Tuning a minibinder against a GyrI-like protein

The target is a GyrI-like domain-containing protein from Bacilli.

Target sequence: MEPRMTEREAFRIIGIKKSFHFDDEFGQSKEIHRFWRALDEDGTLDYLIGLSSGQIMGMIGATLSANEVTNQMDYLVAVEFKGNTPEDFIQHDVPAAKWAVFEVTGVVEEVVPQTWEKIYAQWLPTSDYELGDAPLLEVYKTRDPYSPKAKFEIWVPVK

Starting minibinder, the initial baseline: MKLTLFERLKNEARQISPLYARLFDILEEFLERFPDGSFVEFEEYIRRKVKDPRDQRLYRKLRPAVSLGHRALWFERN

Every structure and outcome here reflects how a computational model sees the interface, and none is a laboratory measurement.

The first variant is K61M/A72S, both in the binder's fourth helix. Lys61 hydrogen-bonds to the backbone of target Ser127, while Ala72 has no steady contact. Carrying K61M/A72S, the binder is predicted to bind far more weakly than the baseline. The model can no longer place it reliably. Methionine cannot donate lysine's hydrogen bond, a plausible cause, though A72S may contribute.

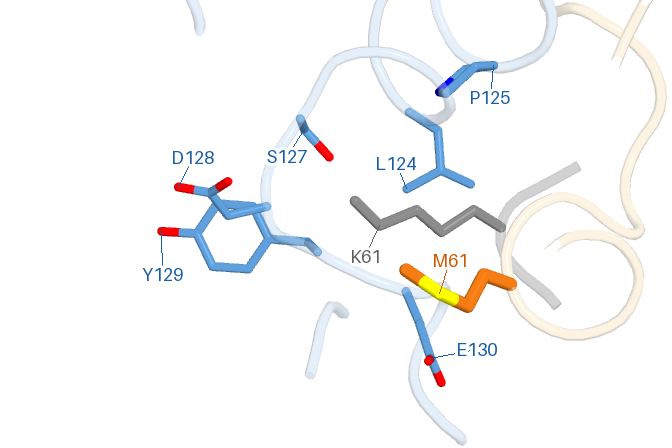
K61M, overlaid on the earlier design's pose near target Pro125, Ser127 and Asp128, with the old side chain gray, the new one orange and target residues blue. Throughout, dashed lines are the polar contacts of just the one model drawn; a bond that most other predictions lack is treated as absent in the text.

In the same helix, L62A/P64D changes Leu62, which rests against target Pro125, and Pro64, which nestles among target Tyr120, Leu124 and Leu131. With both in place, the binder is expected to fall far short of the baseline. No dependable binding position emerges. Alanine offers less nonpolar surface and aspartate brings charge to a hydrophobic patch, so either could be responsible.

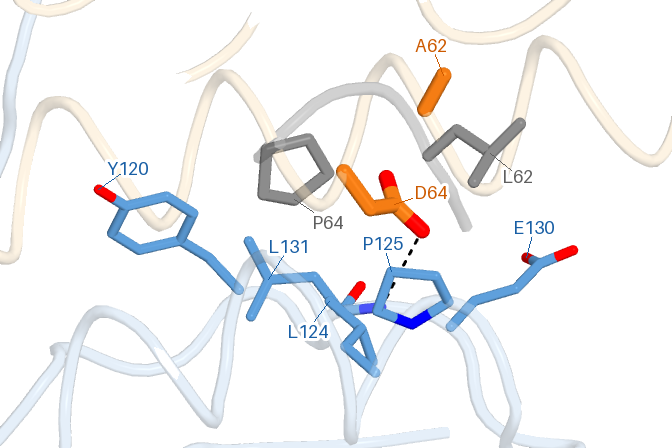
L62A and P64D with target Tyr120, Leu124, Pro125 and Leu131.

S38N/E44A changes Ser38 in a binder loop and Glu44 in the third helix, neither of which touches the target consistently. For this pair, the model expects binding to rise. Asn38 now reaches target Val69, while Ala44 stays out of contact. The longer asparagine may extend the interface, and losing a negative charge may suit this acidic site, but the effects cannot be separated. Both changes enter the baseline.

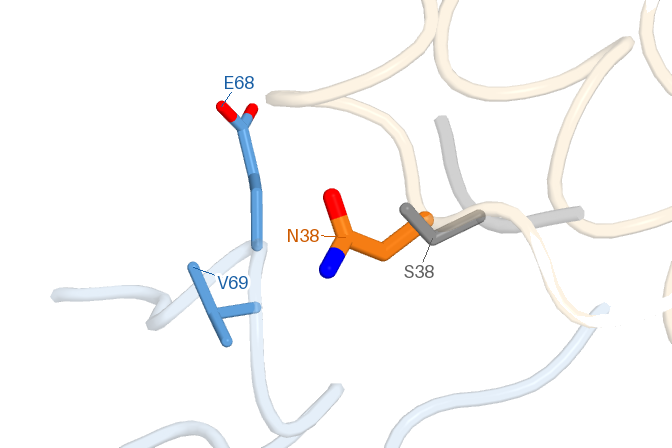
S38N beside target Glu68 and Val69.

R57H/K61F alters the fourth helix. Arg57 has no lasting contact, and Lys61 now lies against target Pro125 and Asp128 while bonding to the Ser127 backbone. Carrying R57H/K61F, the binder is greatly impaired in predicted binding. Its placement becomes uncertain. Both replacements of Lys61 remove a charged hydrogen-bond donor, suggesting that this polar loop favors one, although each comes with a second change.

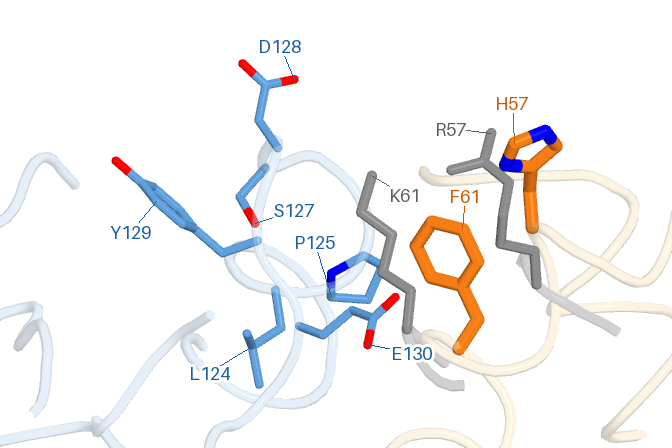
K61F and R57H, overlaid on the earlier design's pose near target Pro125, Ser127 and Asp128.

I16W changes a residue in the binder's first helix that sits against target Pro125 and Thr126. With I16W in place, the binder appears in the model to underperform the baseline by a wide margin. Trp16 keeps Pro125 but loses Thr126, and binder Glu12 picks up target Gln122. The broad, rigid ring probably fits this spot less well than compact isoleucine.

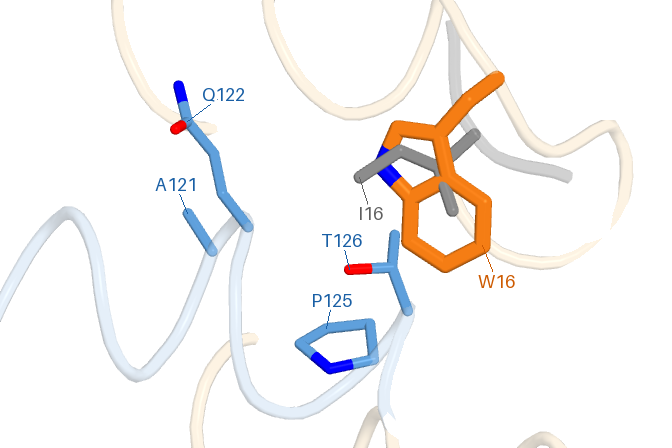
I16W near target Pro125 and Thr126.

R8I, also in the first helix, replaces an arginine that forms a salt bridge with target Glu117. For R8I, the model expects binding to fall sharply. Ile8 only grazes Glu117, and a contact gained between binder Glu12 and target Gln122 does not compensate. Isoleucine likely lacks both the reach and the charge to engage the carboxylate.

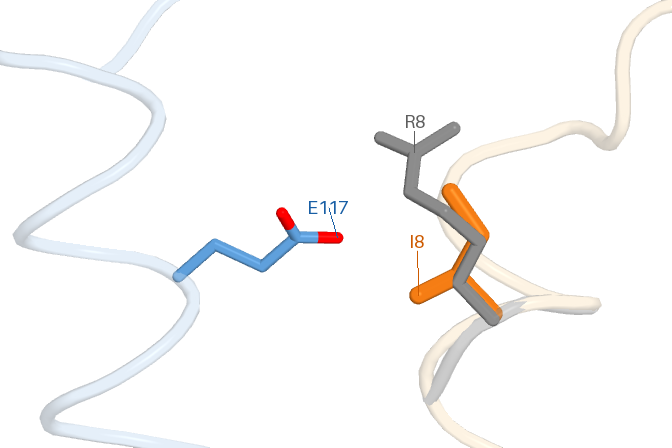
R8I beside target Glu117.

F39V changes a phenylalanine in the binder's third helix that leans on target Glu68. Carrying F39V, the binder has much weaker predicted binding than the baseline. Val39 still touches Glu68, but binder Arg63 loses its salt bridge to that residue. Binder Glu43 also moves away from the like-charged Glu68, and binder Glu12 leaves target Ala121. The ring may help hold Glu68 where Arg63 can meet it.

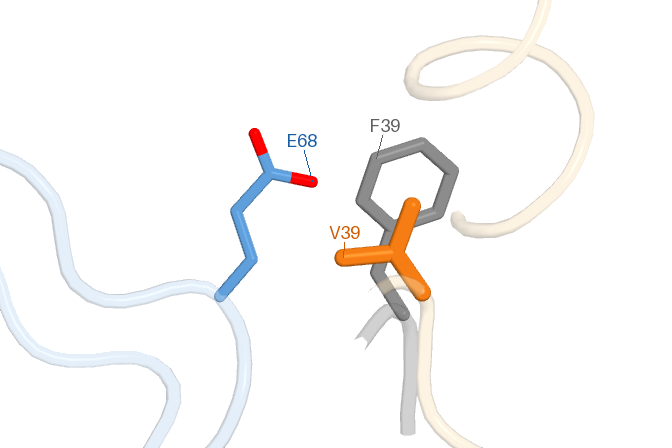
F39V beside target Glu68.

F75W enlarges a residue near the end of the binder's fourth helix, where Phe75 lies against target Asp23. With F75W in place, the binder is predicted to trail the baseline. Trp75 only brushes target Phe22, Asp23 and Asp24, while binder Glu12 gains target Gln122. The larger ring seems unable to settle as closely against this loop.

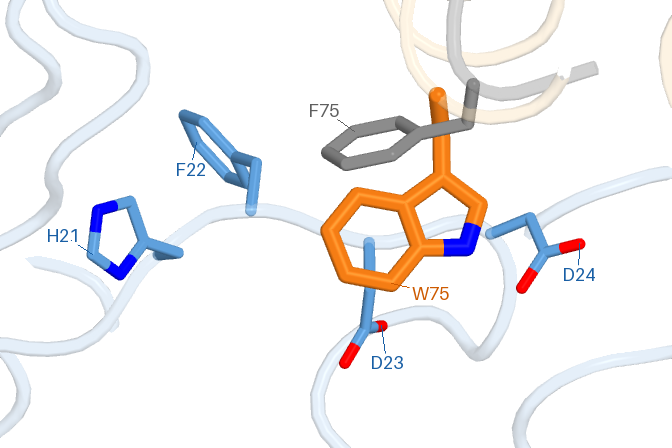
F75W near target Phe22, Asp23 and Asp24.

E12T changes a glutamate in the binder's first helix that, in the current baseline, rests on target Ala121. For E12T, the model expects binding to rise. Thr12 keeps the same partner, so the contacts alone do not explain the gain. A short, neutral side chain may suit alanine's methyl group better and reduce repulsion from nearby target Glu117. E12T joins S38N/E44A in the baseline.

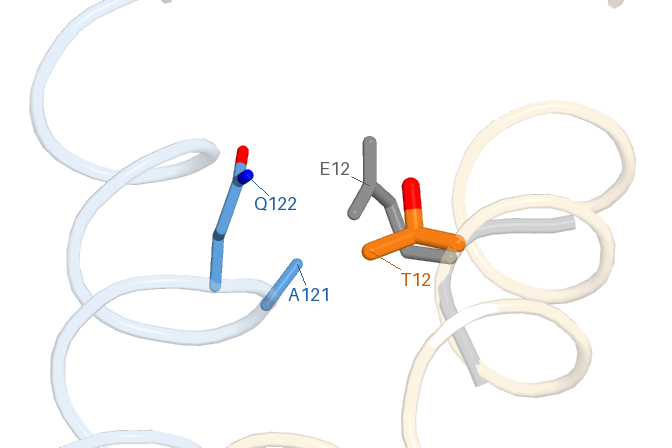
E12T beside target Ala121 and Gln122.

Y20M/L62H changes two binder residues that touch target Pro125. Tyr20, in the second helix, also hydrogen-bonds to the backbone of target Ala121. Carrying Y20M/L62H, the binder is predicted to be severely impaired relative to the baseline. His62 still meets Pro125, but Met20 makes only glancing contact with Ala121 and Pro125. Losing tyrosine's ring and hydroxyl is a likely cause, though the more polar histidine could add to it.

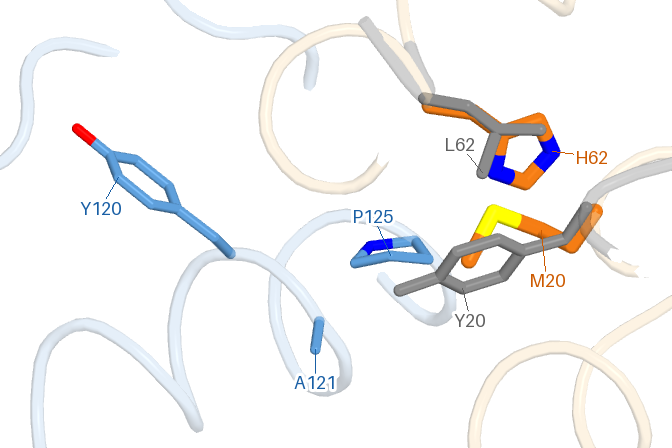
Y20M and L62H near target Tyr120, Ala121 and Pro125.

A65G removes a methyl group from the binder's fourth helix, where Ala65 lightly touches target Tyr120 and Ala121. With A65G in place, the binder appears to roughly match the baseline in predicted binding. Gly65 is similarly marginal, while binder Leu5 gains target Glu25 and Phe26, and binder Leu68 gains target Glu117. The methyl may contribute little, or these gains may offset its loss. The baseline keeps alanine.

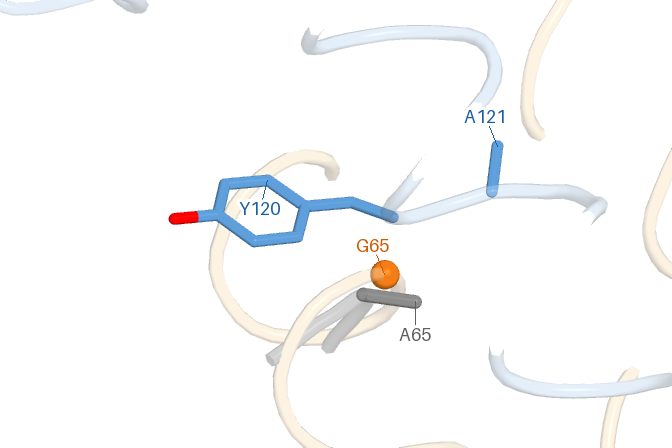
A65G beside target Tyr120 and Ala121.

P64L changes the binder proline surrounded by target Tyr120, Leu124 and Leu131. For P64L, the model expects a steep fall in binding. It finds no trustworthy arrangement of the complex. Since leucine is also nonpolar, hydrophobicity alone seems insufficient. Proline's compact ring, or the shape it gives the helix, may be what fits, which would also agree with the variant containing P64D.

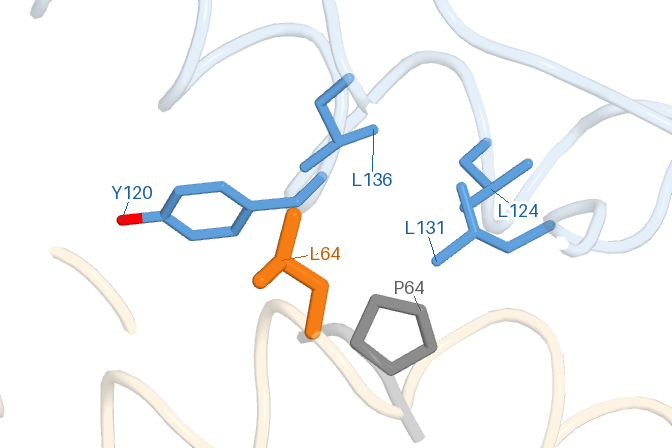
P64L among target Tyr120, Leu124, Leu131 and Leu136.

Y20N changes binder Tyr20 alone, with its contact to target Pro125 and its bond to the Ala121 backbone. Carrying Y20N, the binder is predicted to bind much less well than the baseline. Asn20 has no stable partner, and binder Leu68 loses target Tyr120. Asparagine can form hydrogen bonds but is probably too short to make this one, and it has no ring to lay against proline.

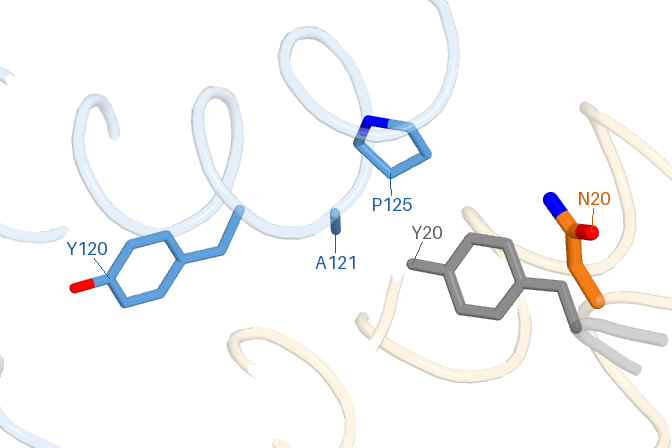
Y20N near target Tyr120, Ala121 and Pro125.

R8S/Y20F changes binder Arg8, the salt-bridge partner of target Glu117, and removes the hydroxyl that links binder Tyr20 to target Ala121. With both in place, the binder is modelled to lag far behind the baseline. Ser8 hydrogen-bonds to Glu117, and Phe20 keeps Pro125 without the backbone bond. Binder Leu5 and Phe75 gain target Phe26 and Glu25, respectively. The result suggests that arginine's charge, tyrosine's hydroxyl or both matter beyond simple contact.

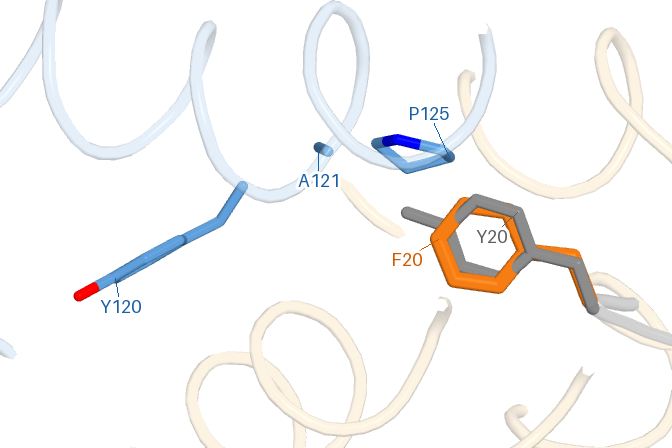
Y20F near target Tyr120, Ala121 and Pro125.

N38I/R63Y changes binder Asn38, which touches target Val69, and binder Arg63, which pairs with target Glu68 from the fourth helix. For this pair, the model expects binding to drop heavily. Ile38 keeps Val69, but Tyr63 finds no steady partner. Binder Val40 loses Val69 and binder Arg60 loses its salt bridge to target Glu130, although binder Leu5 gains target Phe26. The lost charge pairs are a reasonable explanation, but neither change is tested alone.

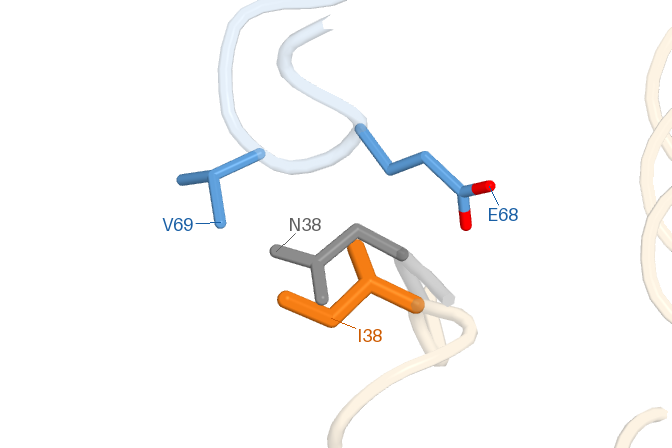
N38I beside target Glu68 and Val69.

F39L puts leucine in place of the binder ring that rests on target Glu68. Carrying F39L, the binder is greatly weakened in predicted binding compared with the baseline. Leu39 keeps the contact, but as with valine, binder Arg63 loses its salt bridge and binder Glu43 moves away from Glu68. Binder Arg71 pairs with Glu68 instead, without making up the loss. Both aliphatic replacements suggest that phenylalanine's size or flat shape organizes this region.

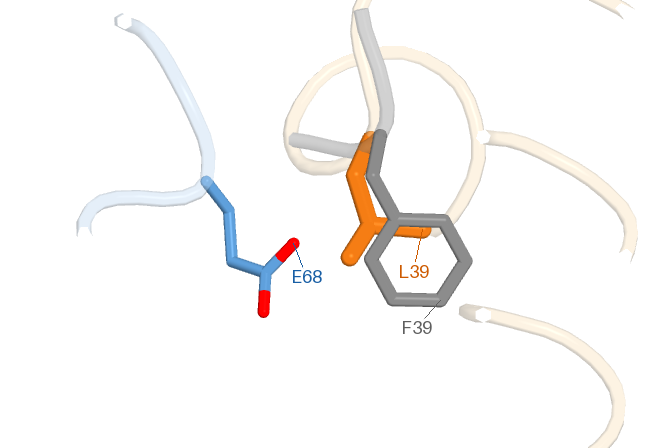
F39L beside target Glu68.

L9D/R71S changes Leu9 in the binder's first helix, which skims target Glu117 and Ala121, and Arg71 in the fourth, which lies against target Phe22. With both in place, the binder is expected to underperform the baseline badly. The model cannot settle on a bound position. Asp9 may repel Glu117 or disturb the binder's own packing, and serine is probably too short to reach Phe22, so the cause remains open.

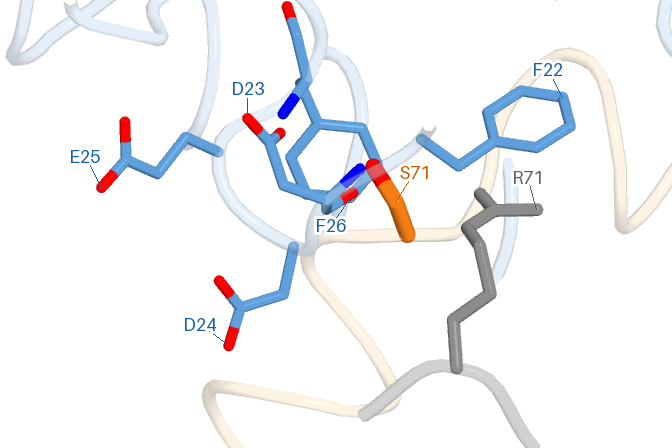
R71S, overlaid on the earlier design's pose near target Phe22, Asp23 and Phe26.

The best design overall carries E12T/S38N/E44A. Its interface is modelled with confidence, and its predicted binding is far better than that of the starting minibinder.

Final sequence: MKLTLFERLKNTARQISPLYARLFDILEEFLERFPDGNFVEFEAYIRRKVKDPRDQRLYRKLRPAVSLGHRALWFERN

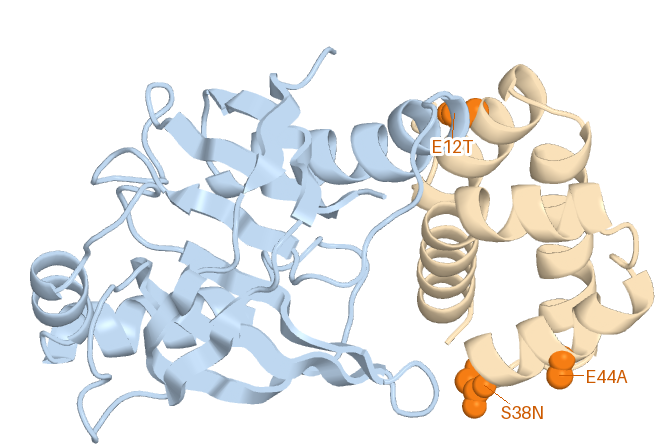
The whole final complex, with the target pale blue, the binder pale orange and the side chains that differ from the start as orange spheres.

Against this target, the predictions favor close-fitting side chains along the stretch from Tyr120 to Leu131. On the binder, that means proline at 64 in the hydrophobic patch, isoleucine at 16, and tyrosine at 20 to cover target Pro125 and bond to the Ala121 backbone. Binder Leu62 and Lys61 also line this stretch, though they are only tested in paired changes. Binder Leu68, Arg71 and Phe75 extend the contact across target Phe26, Phe22 and Asp23.

Around these, the predictions favor positive partners for the target's glutamates: binder Arg8 for Glu117 and, on less direct evidence, Arg63 for Glu68 and Arg60 for Glu130. Phenylalanine at binder position 39 appears to support the Glu68 pairing. Neutral threonine is preferred to glutamate at 12, and Asn38 with Ala44 is favored as a pair. The changes to avoid are tryptophan at 16 or 75, leucine at 64, smaller aliphatic residues at 39, and any that give up the Arg8 salt bridge or the Tyr20 hydrogen bond.